# Refining a nanobody against a Paenibacillus sigma factor

The target is a sigma-70 family RNA polymerase sigma factor from Paenibacillus, possibly a single domain of it.

Target sequence: MNLEQLWDEYHEHVRYFVLHKTNHHTDTEDIVQMTFMKAYEGMARLQDEEKRRAWIFQIARNSIIDHFRKEKKTEILPDNVNIAREEPVADCN

Starting nanobody, numbered sequentially along the chain: QVQLVESGGGLVQPGRSLRLSCAASGYPLRFFYTAWYRQAPGKQRELVASISGLGRTEYADSVKGRFTISRDNGKNTVYLQMNSLKPEDTAVYYCNVGKGYYWGQGTQVTVSS

Every structure, gain, loss and tie here is computed rather than measured.

## Round 1: p.Tyr33Asp

The binder's Tyr33, in CDR1, only grazes target Gln33. How should an aspartate variant rank against the starting design?

Result: About level in predicted binding, so the replacement is dropped. Asp33 hydrogen-bonds to Gln33, including through the backbone, but sits near the target's negative Asp30. The two effects may cancel.

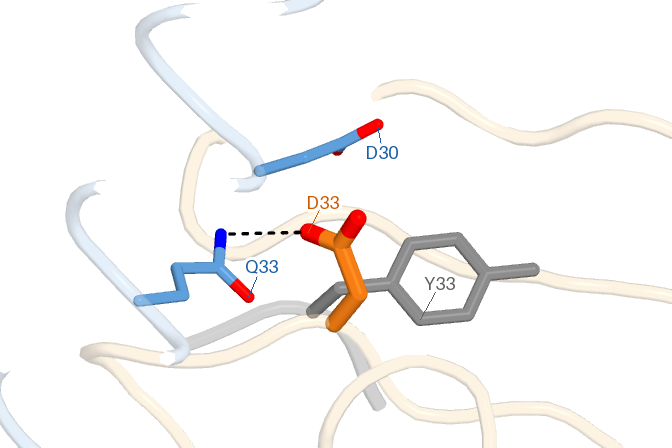
p.Tyr33Asp beside target Asp30 and Gln33, with the old side chain gray, the new one orange and target residues blue. Dashes in these pictures mark polar contacts in a single prediction; a bond that most other predictions lack is treated as absent in the text.

## Round 2: p.Gly26Met

Gly26, in CDR1, makes a backbone hydrogen bond to target Tyr40. Is methionine affinity-enhancing, affinity-reducing or neutral?

Result: Neutral in the prediction, and not kept. The bond survives, and the added side chain finds no new contact.

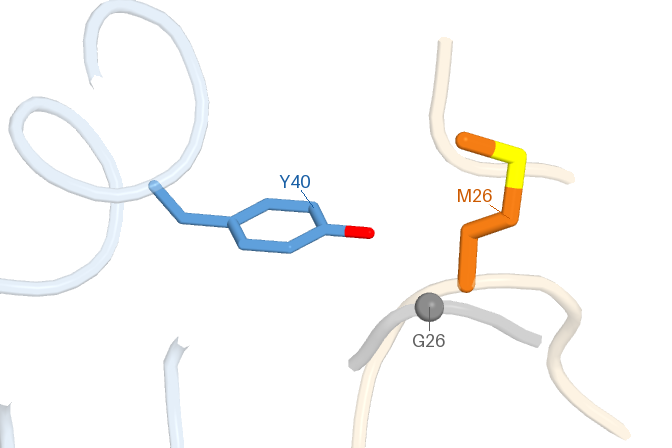
p.Gly26Met with target Tyr40.

## Round 3: p.Tyr27Leu/p.Tyr102Trp

Tyr27 in CDR1 rests against target Leu3 and Met37. Tyr102 in CDR3 touches Met37 and hydrogen-bonds to target Glu41. Does this pair enhance binding?

Result: No, modelled binding is essentially unaltered, and both tyrosines stay. Leu27 only brushes Leu3, while Trp102 retains Met37 but loses the hydrogen bond. Those lost contacts seem dispensable here.

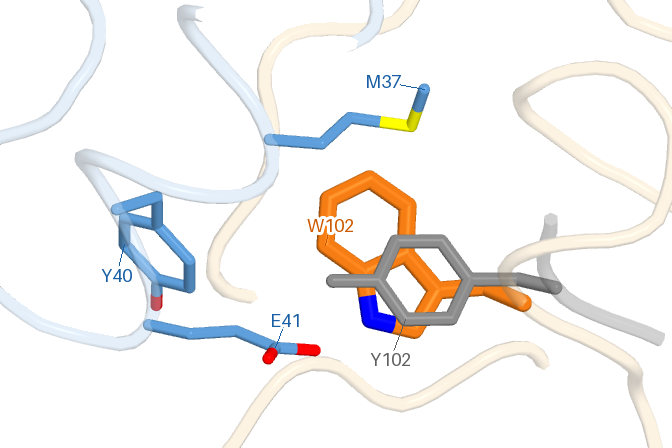
p.Tyr102Trp with target Met37, Tyr40 and Glu41.

## Round 4: p.Pro28Ser/p.Phe31Leu/p.Lys99Ala/p.Tyr101Lys

In CDR1, Pro28 touches target Leu3 and Glu4, and Phe31 touches Glu4 and Trp7. In CDR3, Lys99 forms a salt bridge with target Asp30, while Tyr101 covers Met34, Met37 and Glu41, hydrogen-bonding to the last. Gain, loss or wash?

Result: A predicted loss, so all four are discarded. The variant cannot be placed reliably on the target. Stripping two rings and a salt bridge together plausibly costs too much, but no single replacement can be blamed.

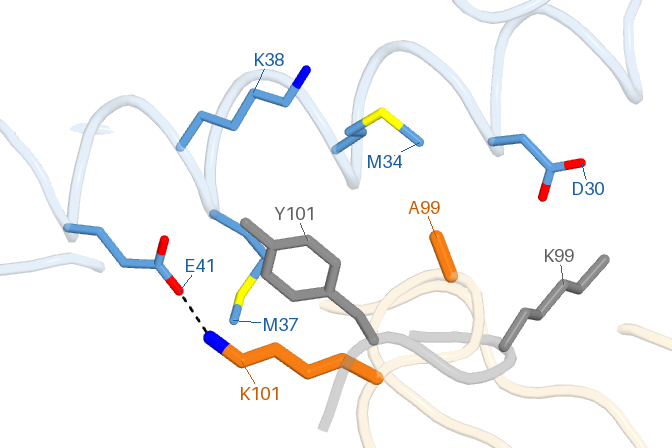
p.Tyr101Lys and p.Lys99Ala with target Asp30, Met34, Met37, Lys38 and Glu41.

## Round 5: p.Phe31His/p.Thr34Val

Phe31 lies against target Glu4 and Trp7, while Thr34, also in CDR1, has no lasting target contact. What would you expect from this pair?

Result: Expect stronger binding, probably; this becomes the best design so far. His31 still leans on Trp7, hydrogen-bonds to it and Glu4, and gains a backbone bond to target Gln33. A polar ring may suit this partly charged patch, though Val34, which makes no steady contact, could help indirectly.

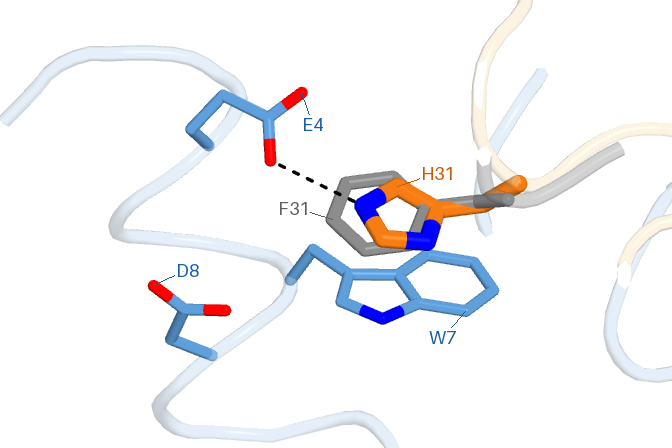
p.Phe31His with target Glu4, Trp7 and Asp8.

## Round 6: p.Tyr27Phe/p.Tyr33Asp/p.Val97Leu/p.Tyr102His

Tyr27 now touches target Met37 and Tyr40, and Tyr33 has a backbone bond to target Gln33. Val97 in CDR3 and Tyr102 both meet Met37, with Tyr102 also bonding to Glu41. How would binding shift?

Result: It is predicted to strengthen, and all four carry forward. Phe27 and Leu97 preserve their predecessors' contacts, Asp33 adds packing and another hydrogen bond with Gln33 despite nearby Asp30, and His102 only skims Glu41. The binder's framework Val2 gains Met37, Tyr40 and Glu41. Asp33 alone was neutral earlier, so the benefit may depend on the combination.

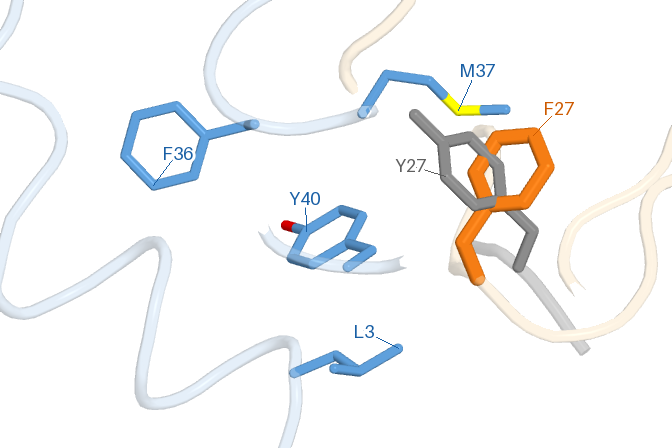
p.Tyr27Phe with target Leu3, Phe36, Met37 and Tyr40.

## Round 7: p.Lys99Glu

Lys99 lies against target Asp30. Where should a glutamate variant rank against the best design so far?

Result: Below it in predicted binding, so lysine stays. Glu99 holds no steady contact, probably because its negative charge is unwelcome near Asp30.

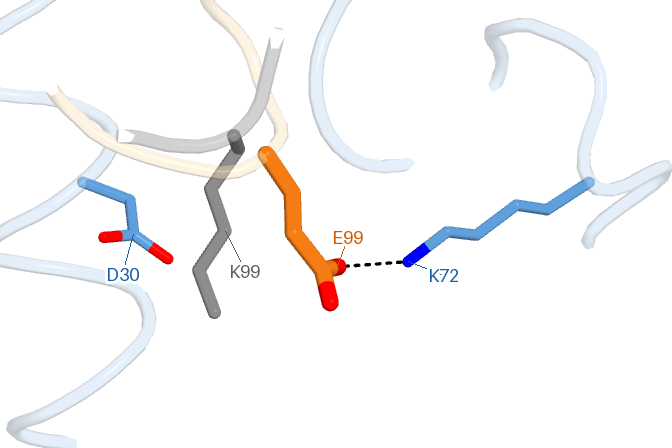
p.Lys99Glu with target Asp30 and Lys72.

## Round 8: p.His102Leu

His102 makes only glancing contact with target Glu41. Would you class leucine as enhancing, reducing or neutral?

Result: Affinity-enhancing by computation, and it is adopted. Leu102 just reaches target Met37, while the binder's Val2 loses Tyr40. A nonpolar side chain may suit the methionine, but these contacts hardly explain the gain.

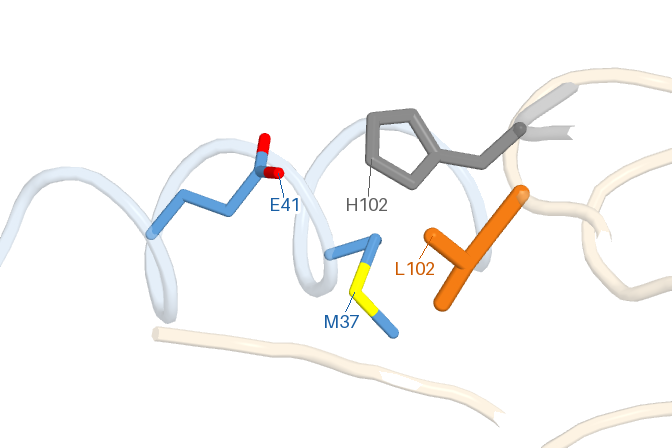
p.His102Leu with target Met37 and Glu41.

## Round 9: p.His31Leu/p.Asp33Tyr

His31 bonds to target Glu4 and Gln33 and rests on Trp7. Asp33 touches and bonds to Gln33, near Asp30. Do these replacements improve binding?

Result: No, predicted binding falls sharply, and neither is kept. No dependable bound arrangement emerges. Earlier designs tolerated Tyr33, which casts suspicion on Leu31, with neither a ring nor polar atoms in its side chain, but it is not tested alone.

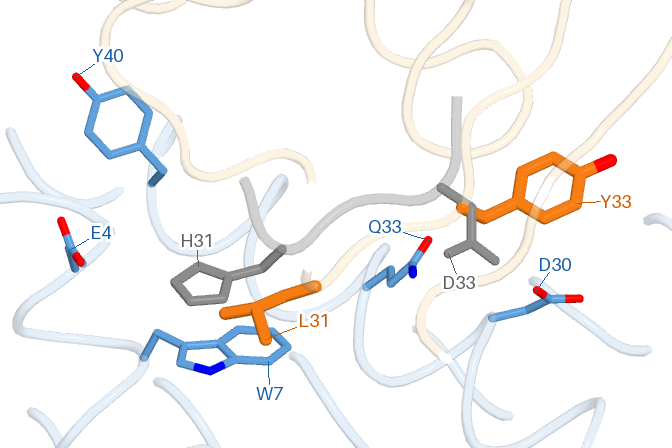
p.His31Leu and p.Asp33Tyr with target Glu4, Trp7, Asp30, Gln33 and Tyr40.

## Round 10: p.Phe32Arg

Phe32, in CDR1, nestles among target Gln33, Phe36, Met37 and Tyr40. Is arginine a gain, a loss or a wash?

Result: A large predicted loss, so phenylalanine remains. The model finds no convincing placement for the variant. This mostly hydrophobic helical surface probably accommodates a charge poorly.

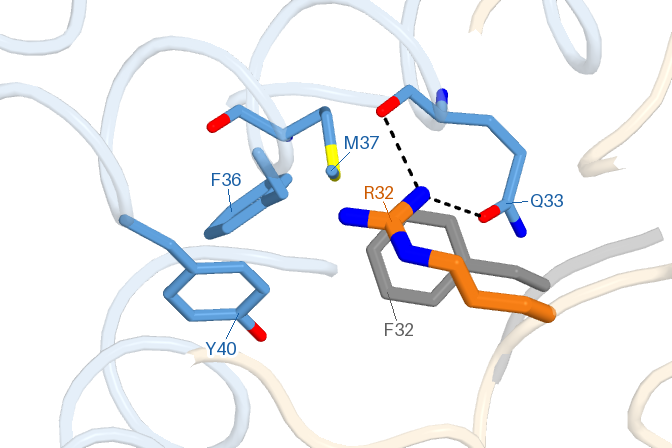
p.Phe32Arg with target Gln33, Phe36, Met37 and Tyr40.

## Round 11: p.Gly53Ser/p.Leu54Lys

Gly53 and Leu54 sit in CDR2, and neither touches the target consistently. What would you expect on replacing both?

Result: Stronger binding is expected, and the pair joins the best design so far. Ser53 grazes target Gln33, and Lys54 makes no steady contact. Longer-range attraction to acidic target residues is conceivable, but the contacts leave the gain unexplained.

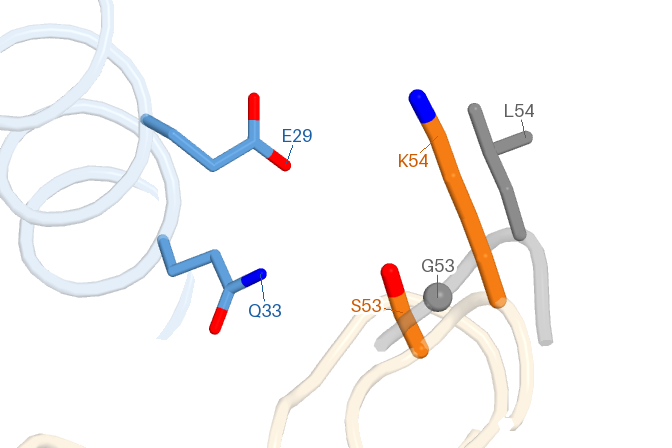
p.Gly53Ser and p.Leu54Lys with target Glu29 and Gln33.

## Round 12: p.Arg30Pro/p.His31Asn

Arg30, in CDR1, forms a salt bridge with target Glu4. His31 bonds to Glu4 and Gln33 and touches Trp7. Which way would binding move?

Result: It is predicted to weaken greatly, and the pair is rejected. Pro30 has no lasting contact, and Asn31 retains only Trp7. The binder's Asp33 gains packing with Gln33, but Pro28 loses Glu4. Releasing Glu4 is a likely cost, and proline may also distort the loop.

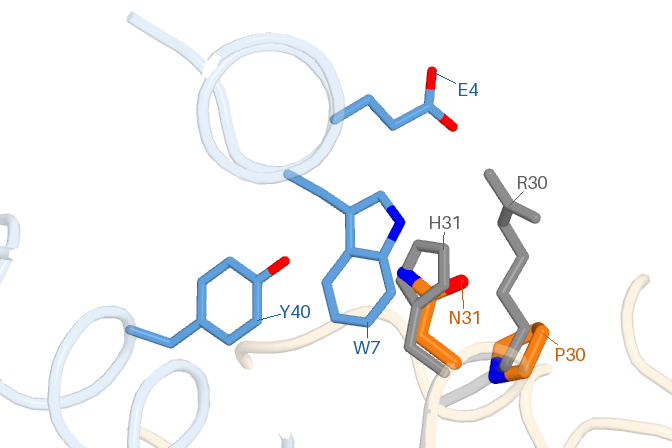
p.His31Asn and p.Arg30Pro with target Glu4, Trp7 and Tyr40.

## Round 13: p.Leu102Phe

Leu102 lightly contacts target Met37. How should phenylalanine rank against the best design so far?

Result: Roughly level in modelled binding, so leucine stays. Phe102 lies against Met37 and Glu41, but the binder's Leu97 loses Met37. The ring may simply trade one contact for another.

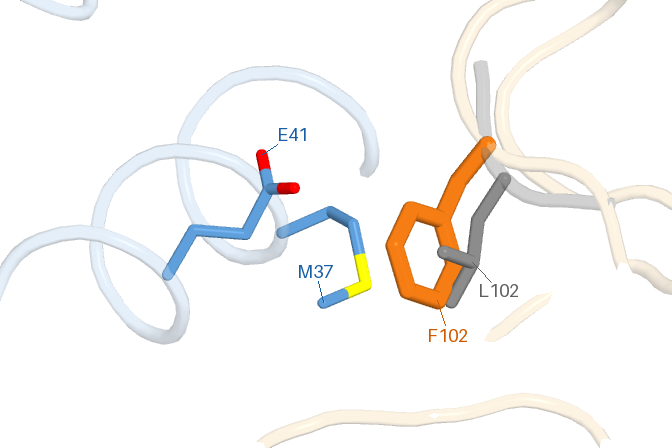
p.Leu102Phe with target Met37 and Glu41.

## Round 14: p.Phe32Val

Phe32 contacts target Gln33, Phe36, Met37 and Tyr40. Does valine count as enhancing, reducing or neutral?

Result: Strongly affinity-reducing in the prediction, and discarded. Val32 reaches only Met37, the binder shifts position, and His31 loses its backbone bond to Gln33. Taken with the arginine variant, this suggests the site needs both bulk and hydrophobicity.

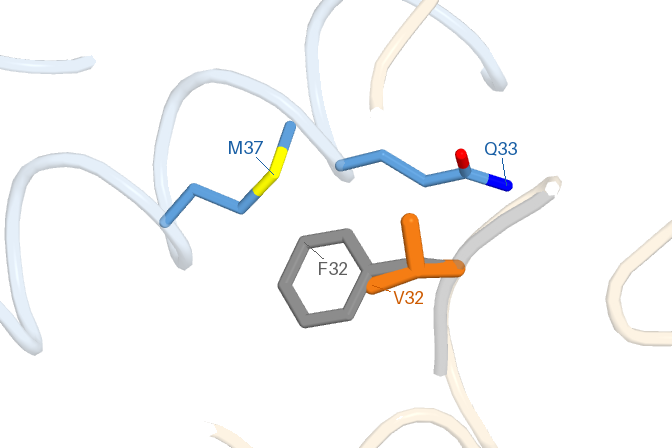
p.Phe32Val with target Gln33 and Met37, the old binder laid onto the new pose.

## Round 15: p.His31Tyr/p.Asp33Pro/p.Leu97Val/p.Leu102Tyr

His31 engages target Glu4, Trp7 and Gln33, and Asp33 bonds to Gln33. Leu97 rests against target Met37, which Leu102 just brushes. Does this set enhance binding?

Result: No, computed binding drops steeply, and none carries forward. Tyr31 retains Trp7 and the backbone bond but loses Glu4. Pro33, lacking a backbone NH, no longer bonds to Gln33, and Val97 only skims Met37. Elsewhere, Val2 loses Glu41 and Phe32 loses Tyr40. Tyr102 gains packing and a Glu41 hydrogen bond, and Gly26 bonds to Tyr40 again, but these apparently cannot compensate.

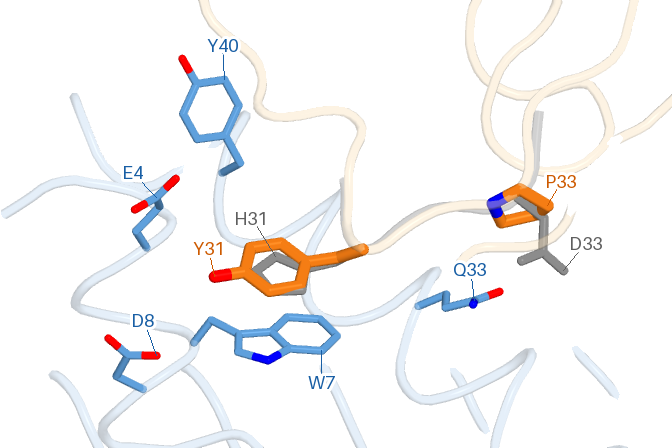
p.His31Tyr and p.Asp33Pro with target Glu4, Trp7, Asp8, Gln33 and Tyr40.

## Round 16: p.Asp33Ser

Asp33 hydrogen-bonds to target Gln33 while sitting near the like-charged Asp30. With serine, is it gain, loss or wash?

Result: A predicted loss, so aspartate stays. Ser33 preserves the Gln33 bonds and removes the charge conflict, so the contacts do not account for the outcome.

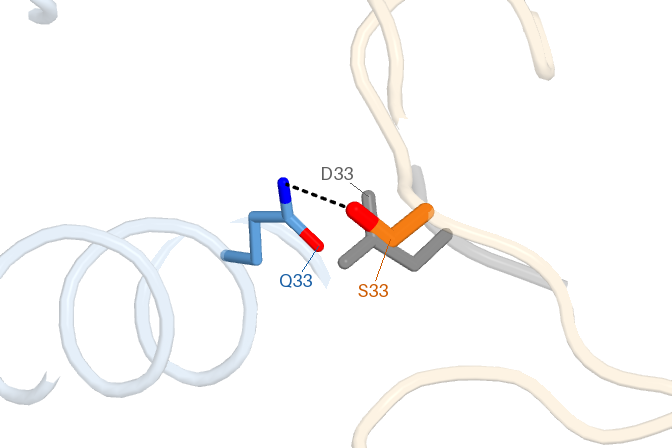
p.Asp33Ser with target Gln33.

## Round 17: p.Phe27His/p.Tyr101Asp

Phe27 touches target Met37 and Tyr40. Tyr101 spans target Met34, Met37, Lys38 and Glu41, hydrogen-bonding to Glu41. What would you expect here?

Result: Expect much weaker binding; neither replacement is kept. His27 retains only Tyr40, and Asp101 has no steady contact. The binder's Val2 loses Glu41, although Asp33 gains packing with Gln33. Both replacements withdraw from Met37, and a short acid probably suits the methionines and Glu41 poorly, but their effects are not separated.

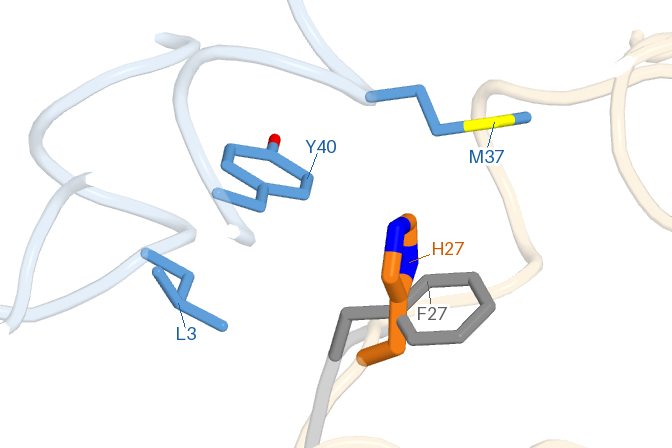
p.Phe27His with target Leu3, Met37 and Tyr40.

## What this target wants

The overall best is the round 11 design, with a confidently modelled interface and far better predicted binding than the start. It carries p.Tyr27Phe/p.Phe31His/p.Tyr33Asp/p.Thr34Val/p.Gly53Ser/p.Leu54Lys/p.Val97Leu/p.Tyr102Leu.

Final sequence: QVQLVESGGGLVQPGRSLRLSCAASGFPLRHFDVAWYRQAPGKQRELVASISSKGRTEYADSVKGRFTISRDNGKNTVYLQMNSLKPEDTAVYYCNLGKGYLWGQGTQVTVSS

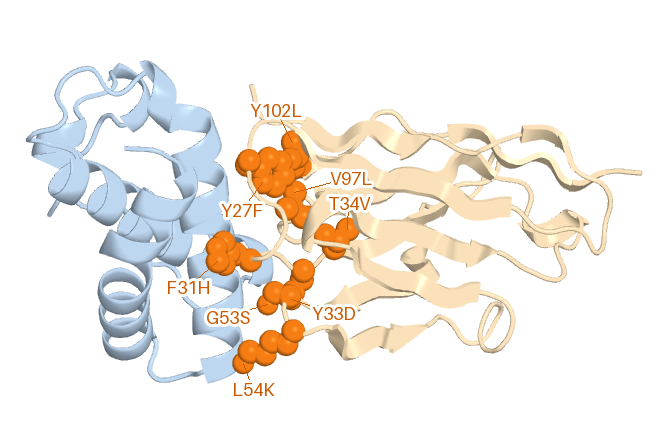
The final complex, target pale blue and binder pale orange, with side chains that differ from the start as orange spheres.

The predictions favor hydrophobic cover around target Met37 and Tyr40. The binder's Phe32 is the clearest requirement, supported by Val2, Phe27, Leu97 and Tyr101, whose hydroxyl can also bond to Glu41. At binder position 102, leucine and phenylalanine do about equally well, and both are preferred to histidine.

Around that core, they favor polar partners: Arg30 and a hydrogen-bonding ring, His31, near target Glu4 and Trp7, Asp33 against target Gln33, and Lys99 beside target Asp30. The Ser53 and Lys54 pair helps for unclear reasons.

They disfavor a small or charged side chain at binder position 32, glutamate at 99 and serine at 33. Replacing His31 or Tyr101, or putting proline at 30 or 33, also looks risky, although that evidence comes only from combined replacements.